A tyrosine near the end of a helix is the landmark of this site on a carrier domain-containing protein from a Bacteroidota bacterium, the target of a nanobody design. Every structure and outcome described here was predicted by a model, and none was measured in an experiment.

Target sequence: MGLDSVEIVVETEKRLGITISNKNAEKTEKVQELYDCAWKYVEAKQNADPSINKLSKKEVEEIVLQVLYEITGVEKEAITSEKSIASDLGID

Starting nanobody: QVQLVESGGALVQPGGSLRLSCAASGFTVSDYGMRWYRQAPGKEREWVAGMSLRSNGKSYEDSVKGRFTISRDDARNTVYLQMNSLKPEDTAVYYCNVYIGEDYWGQGTQVTVSS

Residues are numbered sequentially along each chain, without an antibody scheme. In the starting model, that tyrosine, target Tyr69, met the nanobody's Arg35, Tyr99 and Asp103. Framework residues Tyr37 and Trp47 engaged the target loop from Gly73 to Glu75, while CDR2 lay beside target Ile71, Thr72 and Asp4. Each trial made substitutions in the best nanobody so far, the parent sequence, and was judged against it.

The first trial, Gly33Ala in CDR1, was predicted to be highly advantageous. Glycine had made a backbone hydrogen bond with target Glu70, whereas alanine only grazed the target from Tyr69 to Gly73. Such light contacts do not explain so large a gain, though the methyl group may have filled a small gap or steadied the backbone. Ala33 was carried forward.

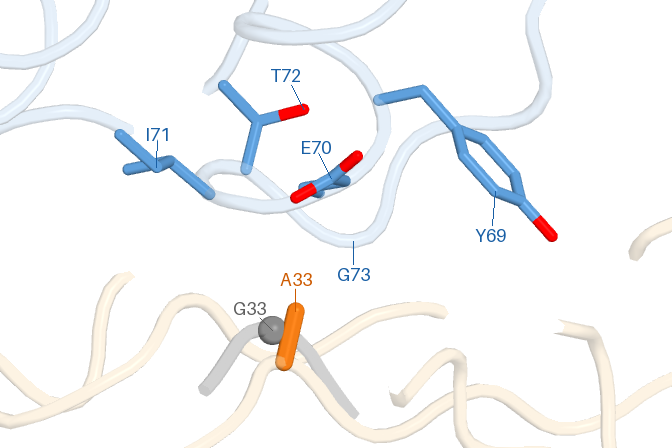
Gly33Ala is shown with the old residue in gray, the new side chain in orange and target residues Tyr69 to Gly73 in blue. Here and below, any dashes link polar atoms that lie close in one sampled model; only those that persist from model to model count as bonds in the text.

Arg35Ser, also in CDR1, was expected to reduce affinity sharply. Arginine had lain against target Tyr69 and Gly73 and hydrogen-bonded to the Tyr69 backbone. Serine bonded to the Gly73 backbone, and nanobody Asn97 gained a bond to Tyr69, but these apparently could not replace the surface covered by the long side chain.

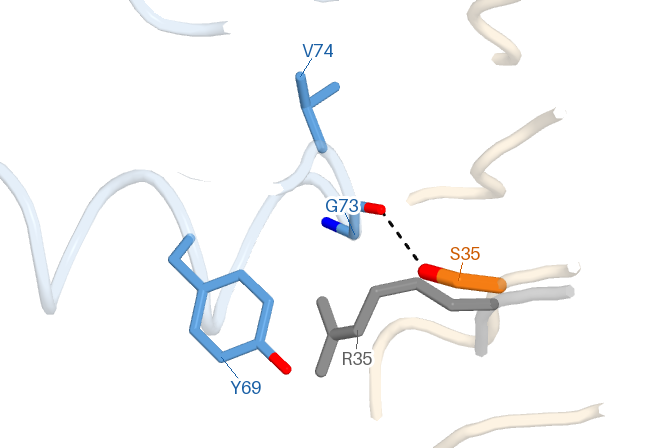
Arg35Ser is shown beside target Tyr69, Gly73 and Val74.

Pairing Ser55Asn in CDR2 with Tyr99Asn in CDR3 was predicted to be severely damaging. Ser55 had hydrogen-bonded to target Asp4 and Asp92, and the Tyr99 ring had rested against target Tyr69 and Glu70. The variant could not be placed reliably on the target, and either substitution could have been responsible.

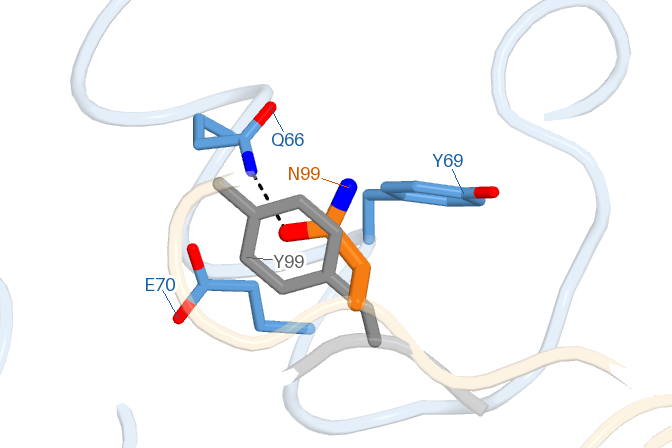
Tyr99Asn appears with target Gln66, Tyr69 and Glu70.

The CDR2 substitutions Leu53Glu and Ser59Asp were together expected to reduce affinity. Glu53 kept leucine's backbone hydrogen bond and packing with target Ile71, but brought a negative charge close to target Glu7. Position 59 exchanged a bond to the backbone of target Leu89 for contact with Val74. Repulsion from an acidic surface is a plausible cause, although neither change was tested alone.

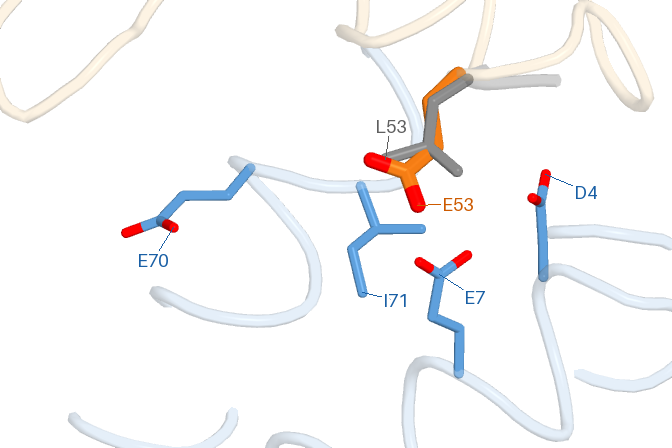
Leu53Glu is drawn with target Asp4, Glu7, Glu70 and Ile71.

In the same loop, Ser52Arg with Leu53Arg was predicted to be advantageous. Where Ser52 had hydrogen-bonded to target Asp4, Arg52 formed a salt bridge and bonded to that residue's backbone, still touching target Thr72 but losing the backbone bond to it. Arg53 preserved the contacts with target Ile71 and added a salt bridge to Glu7. Nanobody Ser59 also gained a bond to the backbone of target Gly90. Charge complementarity probably favored the pair, and both arginines entered the parent sequence.

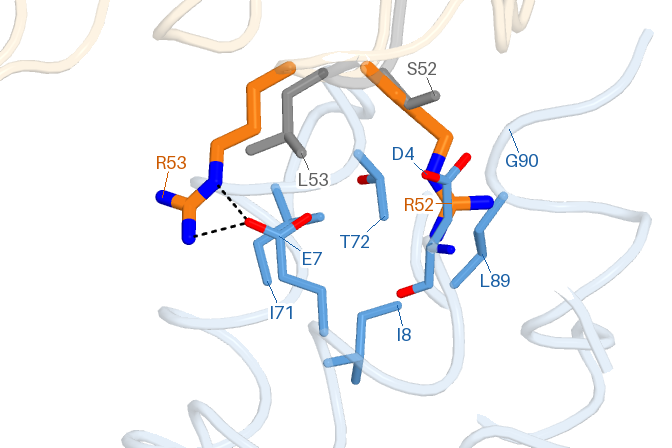
Ser52Arg and Leu53Arg are shown among target residues including Asp4, Glu7, Ile71 and Thr72.

A trial combining Arg35Phe with the reversion Arg52Ser was expected to reduce affinity greatly. No dependable arrangement of the complex emerged. Phenylalanine's side chain cannot donate arginine's hydrogen bond to the backbone of target Tyr69, and serine cannot form a salt bridge with target Asp4, so both may have contributed.

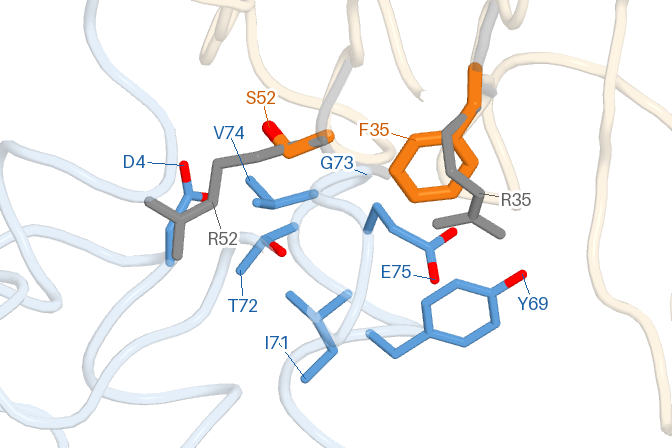
Arg52Ser and Arg35Phe are laid onto the earlier design's pose, near target Asp4, Tyr69, Thr72 and Gly73.

On its own, Tyr99Ile was predicted to be severely damaging, and it left the nanobody's position uncertain. Isoleucine is hydrophobic, but its short, branched side chain probably could not reproduce the broad aromatic surface that tyrosine had presented to target Tyr69 and Glu70.

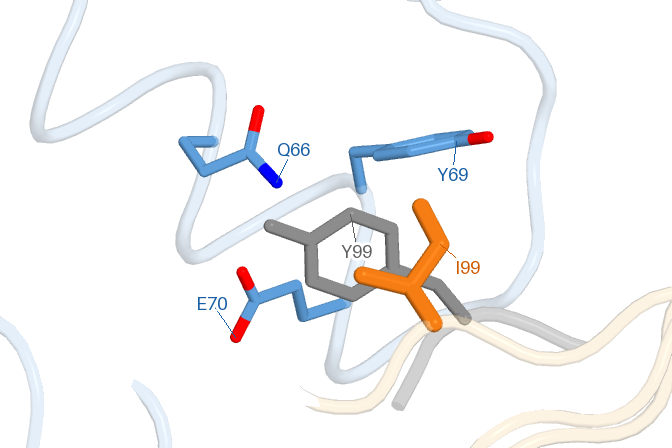
Tyr99Ile is shown beside target Gln66, Tyr69 and Glu70.

A large reduction in affinity was expected from Arg53Lys with Ser59Arg. Lys53 retained the salt bridge to target Glu7 and the contacts with Ile71. Arg59 gave up serine's bond to target Gly90, lay against Val74, Asp88 and Leu89, and bonded to the backbones of Ser87 and Asp88. The greater structural change was at position 59, but the added contacts do not explain the loss.

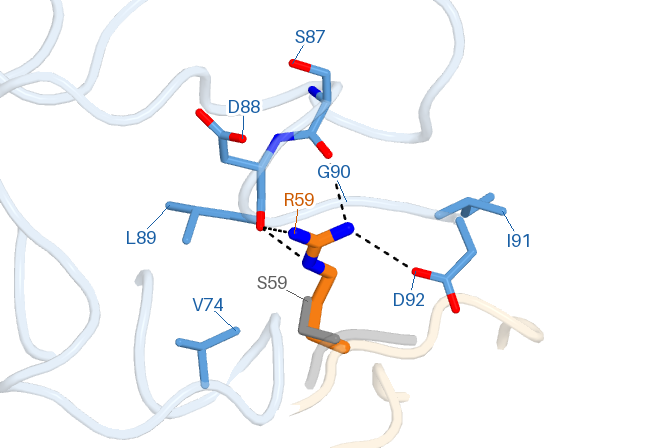
Ser59Arg appears with target Val74 and the stretch from Ser87 to Asp92.

Arg52Ser, this time accompanied by Gly101Trp in CDR3, was predicted to be damaging. The salt bridge to target Asp4 became a neutral side chain's hydrogen bond, and nanobody Ser59 lost its bond to target Gly90. Position 101 made no consistent contact with the target before or after. The lost charge pairing offers an explanation, though an indirect effect of tryptophan cannot be excluded.

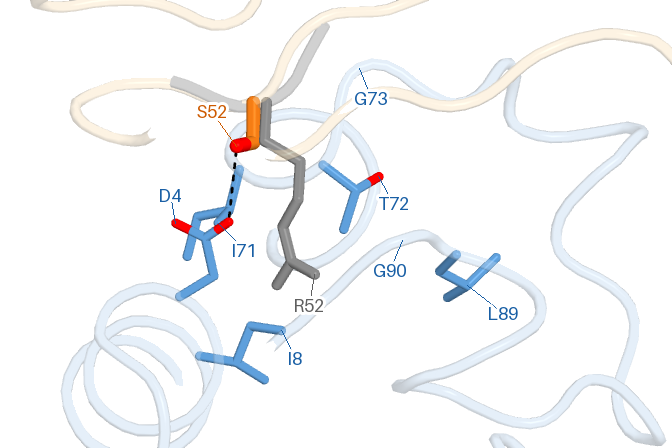
Arg52Ser is drawn with target residues including Asp4, Thr72 and Gly90.

Together, Arg35Ser and Tyr99Leu were expected to reduce affinity steeply. Both replaced side chains that had lain against target Tyr69, and the model no longer settled on a credible complex. The smaller residues presumably left that tyrosine poorly covered.

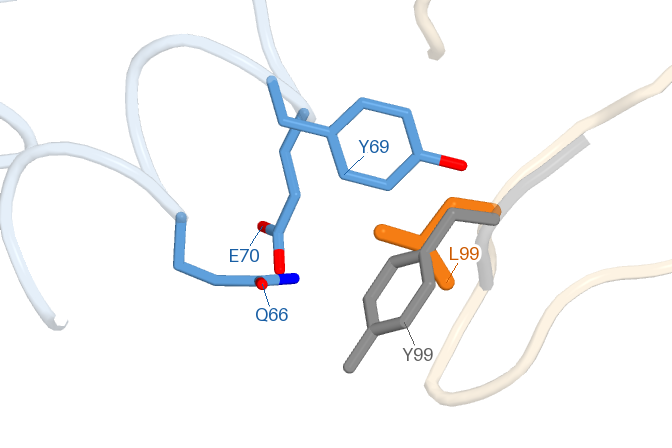
Tyr99Leu is shown with target Gln66, Tyr69 and Glu70.

The next trial, Arg52Lys with Arg53Leu, was predicted to be damaging. Lys52 formed salt bridges with target Asp4 and Glu7 and added contact with Ile71 and Ile91, but lacked arginine's bond to the Asp4 backbone. Leu53 stayed against target Ile71 while forfeiting the salt bridge to Glu7. A lysine shared between the acids seemed a poorer match than an arginine for each.

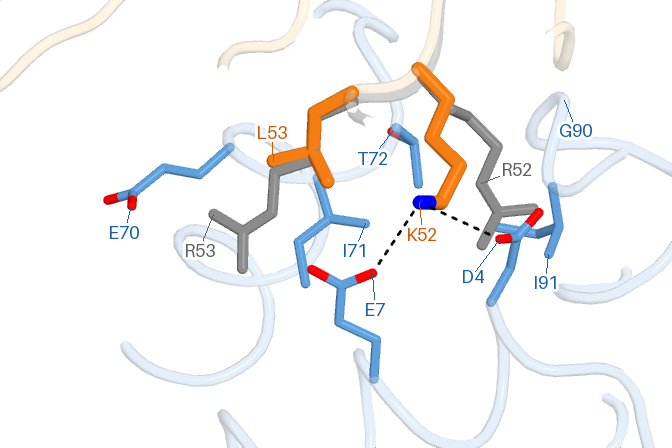
Arg52Lys and Arg53Leu appear near target Asp4, Glu7, Ile71, Thr72 and Ile91.

For Tyr99Arg, the expected reduction in affinity was large. The tyrosine's packing against target Tyr69 and Glu70 gave way to an unresolved binding mode. Although arginine might in principle pair with Glu70, ring shape appeared to matter more here than opposite charge.

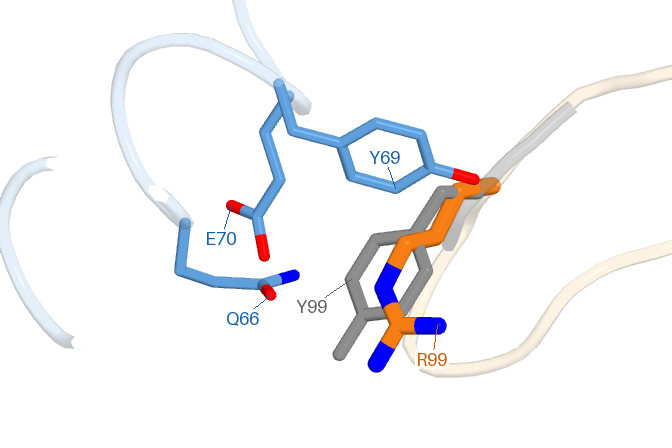
Tyr99Arg is drawn beside target Gln66, Tyr69 and Glu70.

Arg35Leu was predicted to be highly damaging, and no trustworthy placement was found. Leucine offers hydrocarbon surface, but has neither arginine's reach nor the polar tip that had bonded to the backbone of target Tyr69. Nonpolar bulk alone was apparently insufficient.

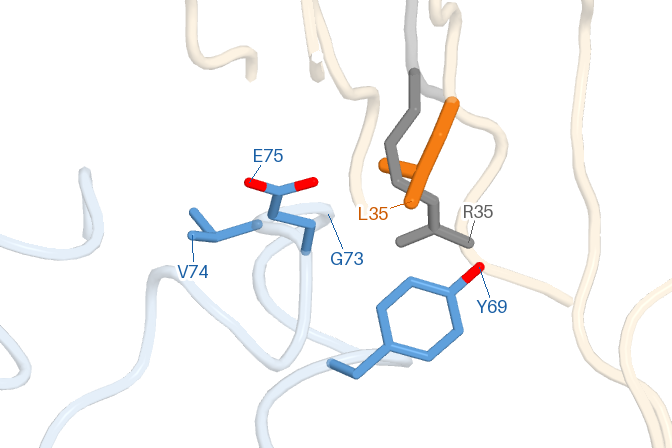
Arg35Leu is shown with target Tyr69, Gly73, Val74 and Glu75.

In CDR2, Arg54His with Ser55Arg was expected to enhance affinity. His54 replaced a salt bridge to target Glu7 with a hydrogen bond and close packing, while Arg55 turned serine's glancing contact with target Asp4 into a salt bridge. Their neighbors adjusted: Arg53 settled against Glu7, Arg52 traded packing against Asp4 for a bond to the backbone of target Ile91, and Ser59 lost its bond to target Gly90. Moving the positive charge along the loop may have matched the acids better. Both substitutions joined the parent sequence.

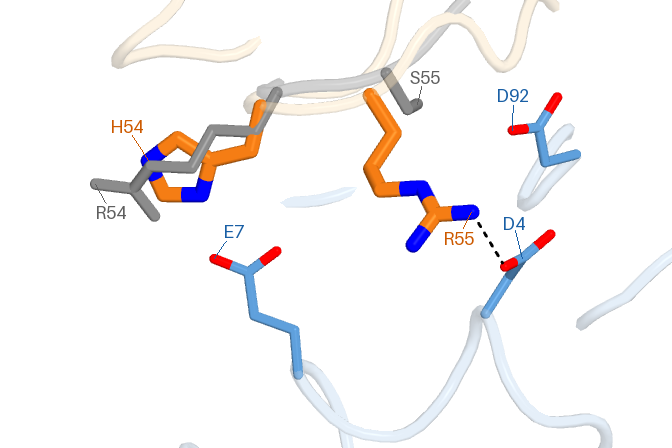
Arg54His and Ser55Arg appear with target Asp4, Glu7 and Asp92.

Ala33Arg was predicted to be severely damaging. Alanine had sat close to the target from Tyr69 to Gly73, and with arginine the complex could not be modelled convincingly. Given the earlier preference for alanine over glycine, this position probably had room for a methyl group but not for a long, charged side chain.

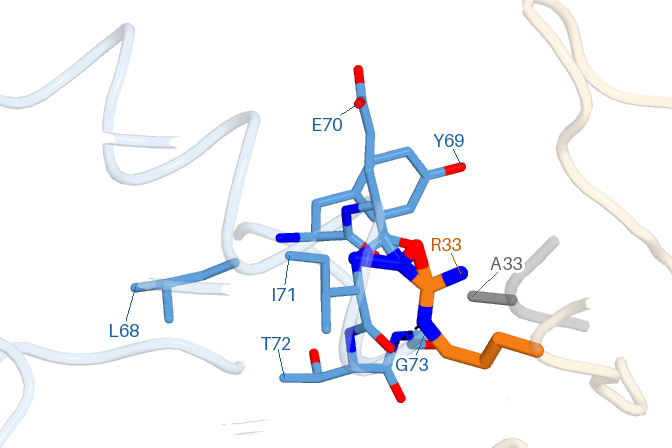
Ala33Arg is drawn against target residues Leu68 to Gly73.

Tried alone, Arg53Lys was predicted to be tolerated, with essentially no change, and the parent sequence kept arginine. Lysine maintained the backbone bond and packing with target Ile71 but lost contact with Glu7. Nanobody Arg52 gained a backbone bond with target Thr72 and drew away from Ile71. The salt bridge from position 53 thus seemed dispensable here. This also casts suspicion on Ser59Arg in the earlier pairing, although the parent sequence had since changed.

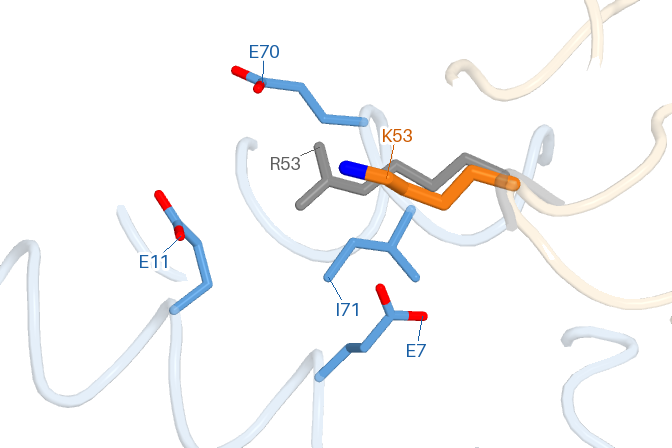
Arg53Lys is shown beside target Glu7, Glu11, Glu70 and Ile71.

Arg35Met, combined with Asn97Met in CDR3, was expected to reduce affinity greatly. Met35 still lay against target Tyr69 and Gly73 but could not make arginine's hydrogen bonds to their backbones, while position 97 only brushed Tyr69 in either form. Elsewhere, nanobody Tyr37 and Trp47 lost packing with target Glu75 and Ala78, respectively, and Arg52 lost its bond to target Ile91. The substitutions were not separated, but the result fitted a need for arginine's polar tip as well as its length.

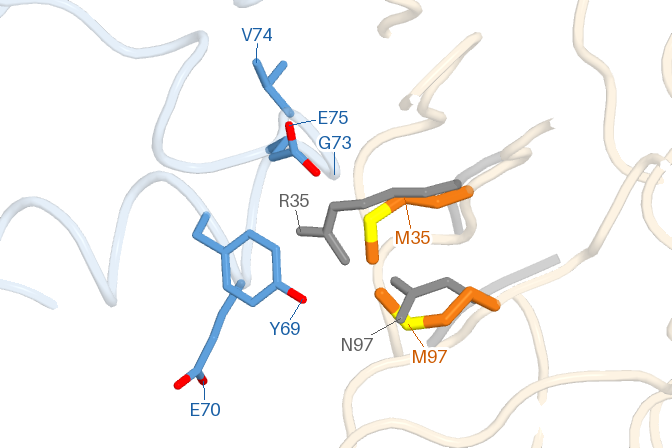
Arg35Met and Asn97Met appear with target Tyr69, Glu70 and Gly73 to Glu75.

The best design carried Gly33Ala, Ser52Arg, Leu53Arg, Arg54His and Ser55Arg. Together these were predicted to be highly advantageous relative to the start, and the interface was modelled with confidence.

Final nanobody: QVQLVESGGALVQPGGSLRLSCAASGFTVSDYAMRWYRQAPGKEREWVAGMRRHRNGKSYEDSVKGRFTISRDDARNTVYLQMNSLKPEDTAVYYCNVYIGEDYWGQGTQVTVSS

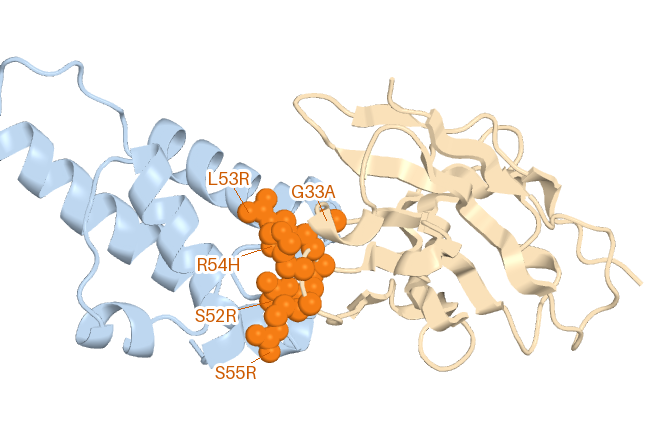
The whole final complex is shown with the target in pale blue, the nanobody in pale orange and the side chains that differ from the start as orange spheres.

The predictions favored a binder that surrounded target Tyr69 and the end of its helix, with a small alanine at position 33, an arginine at 35 to pack and donate hydrogen bonds to the target backbone, and a tyrosine at 99 to supply a flat ring. Nanobody Tyr37, Trp47 and Asp103 completed this part of the interface but were never varied. Opposite target Asp4 and Glu7, the preference was for a basic CDR2, with arginine at 52 and 55, arginine or lysine at 53, and histidine at 54, although these gains came in pairs. The predictions argued against replacing Arg35 or Tyr99, placing a long side chain at 33, or adding acids to CDR2, and both variants that altered Ser59 fared poorly. Added positive charge was favored only where it faced the acidic patch of Asp4 and Glu7.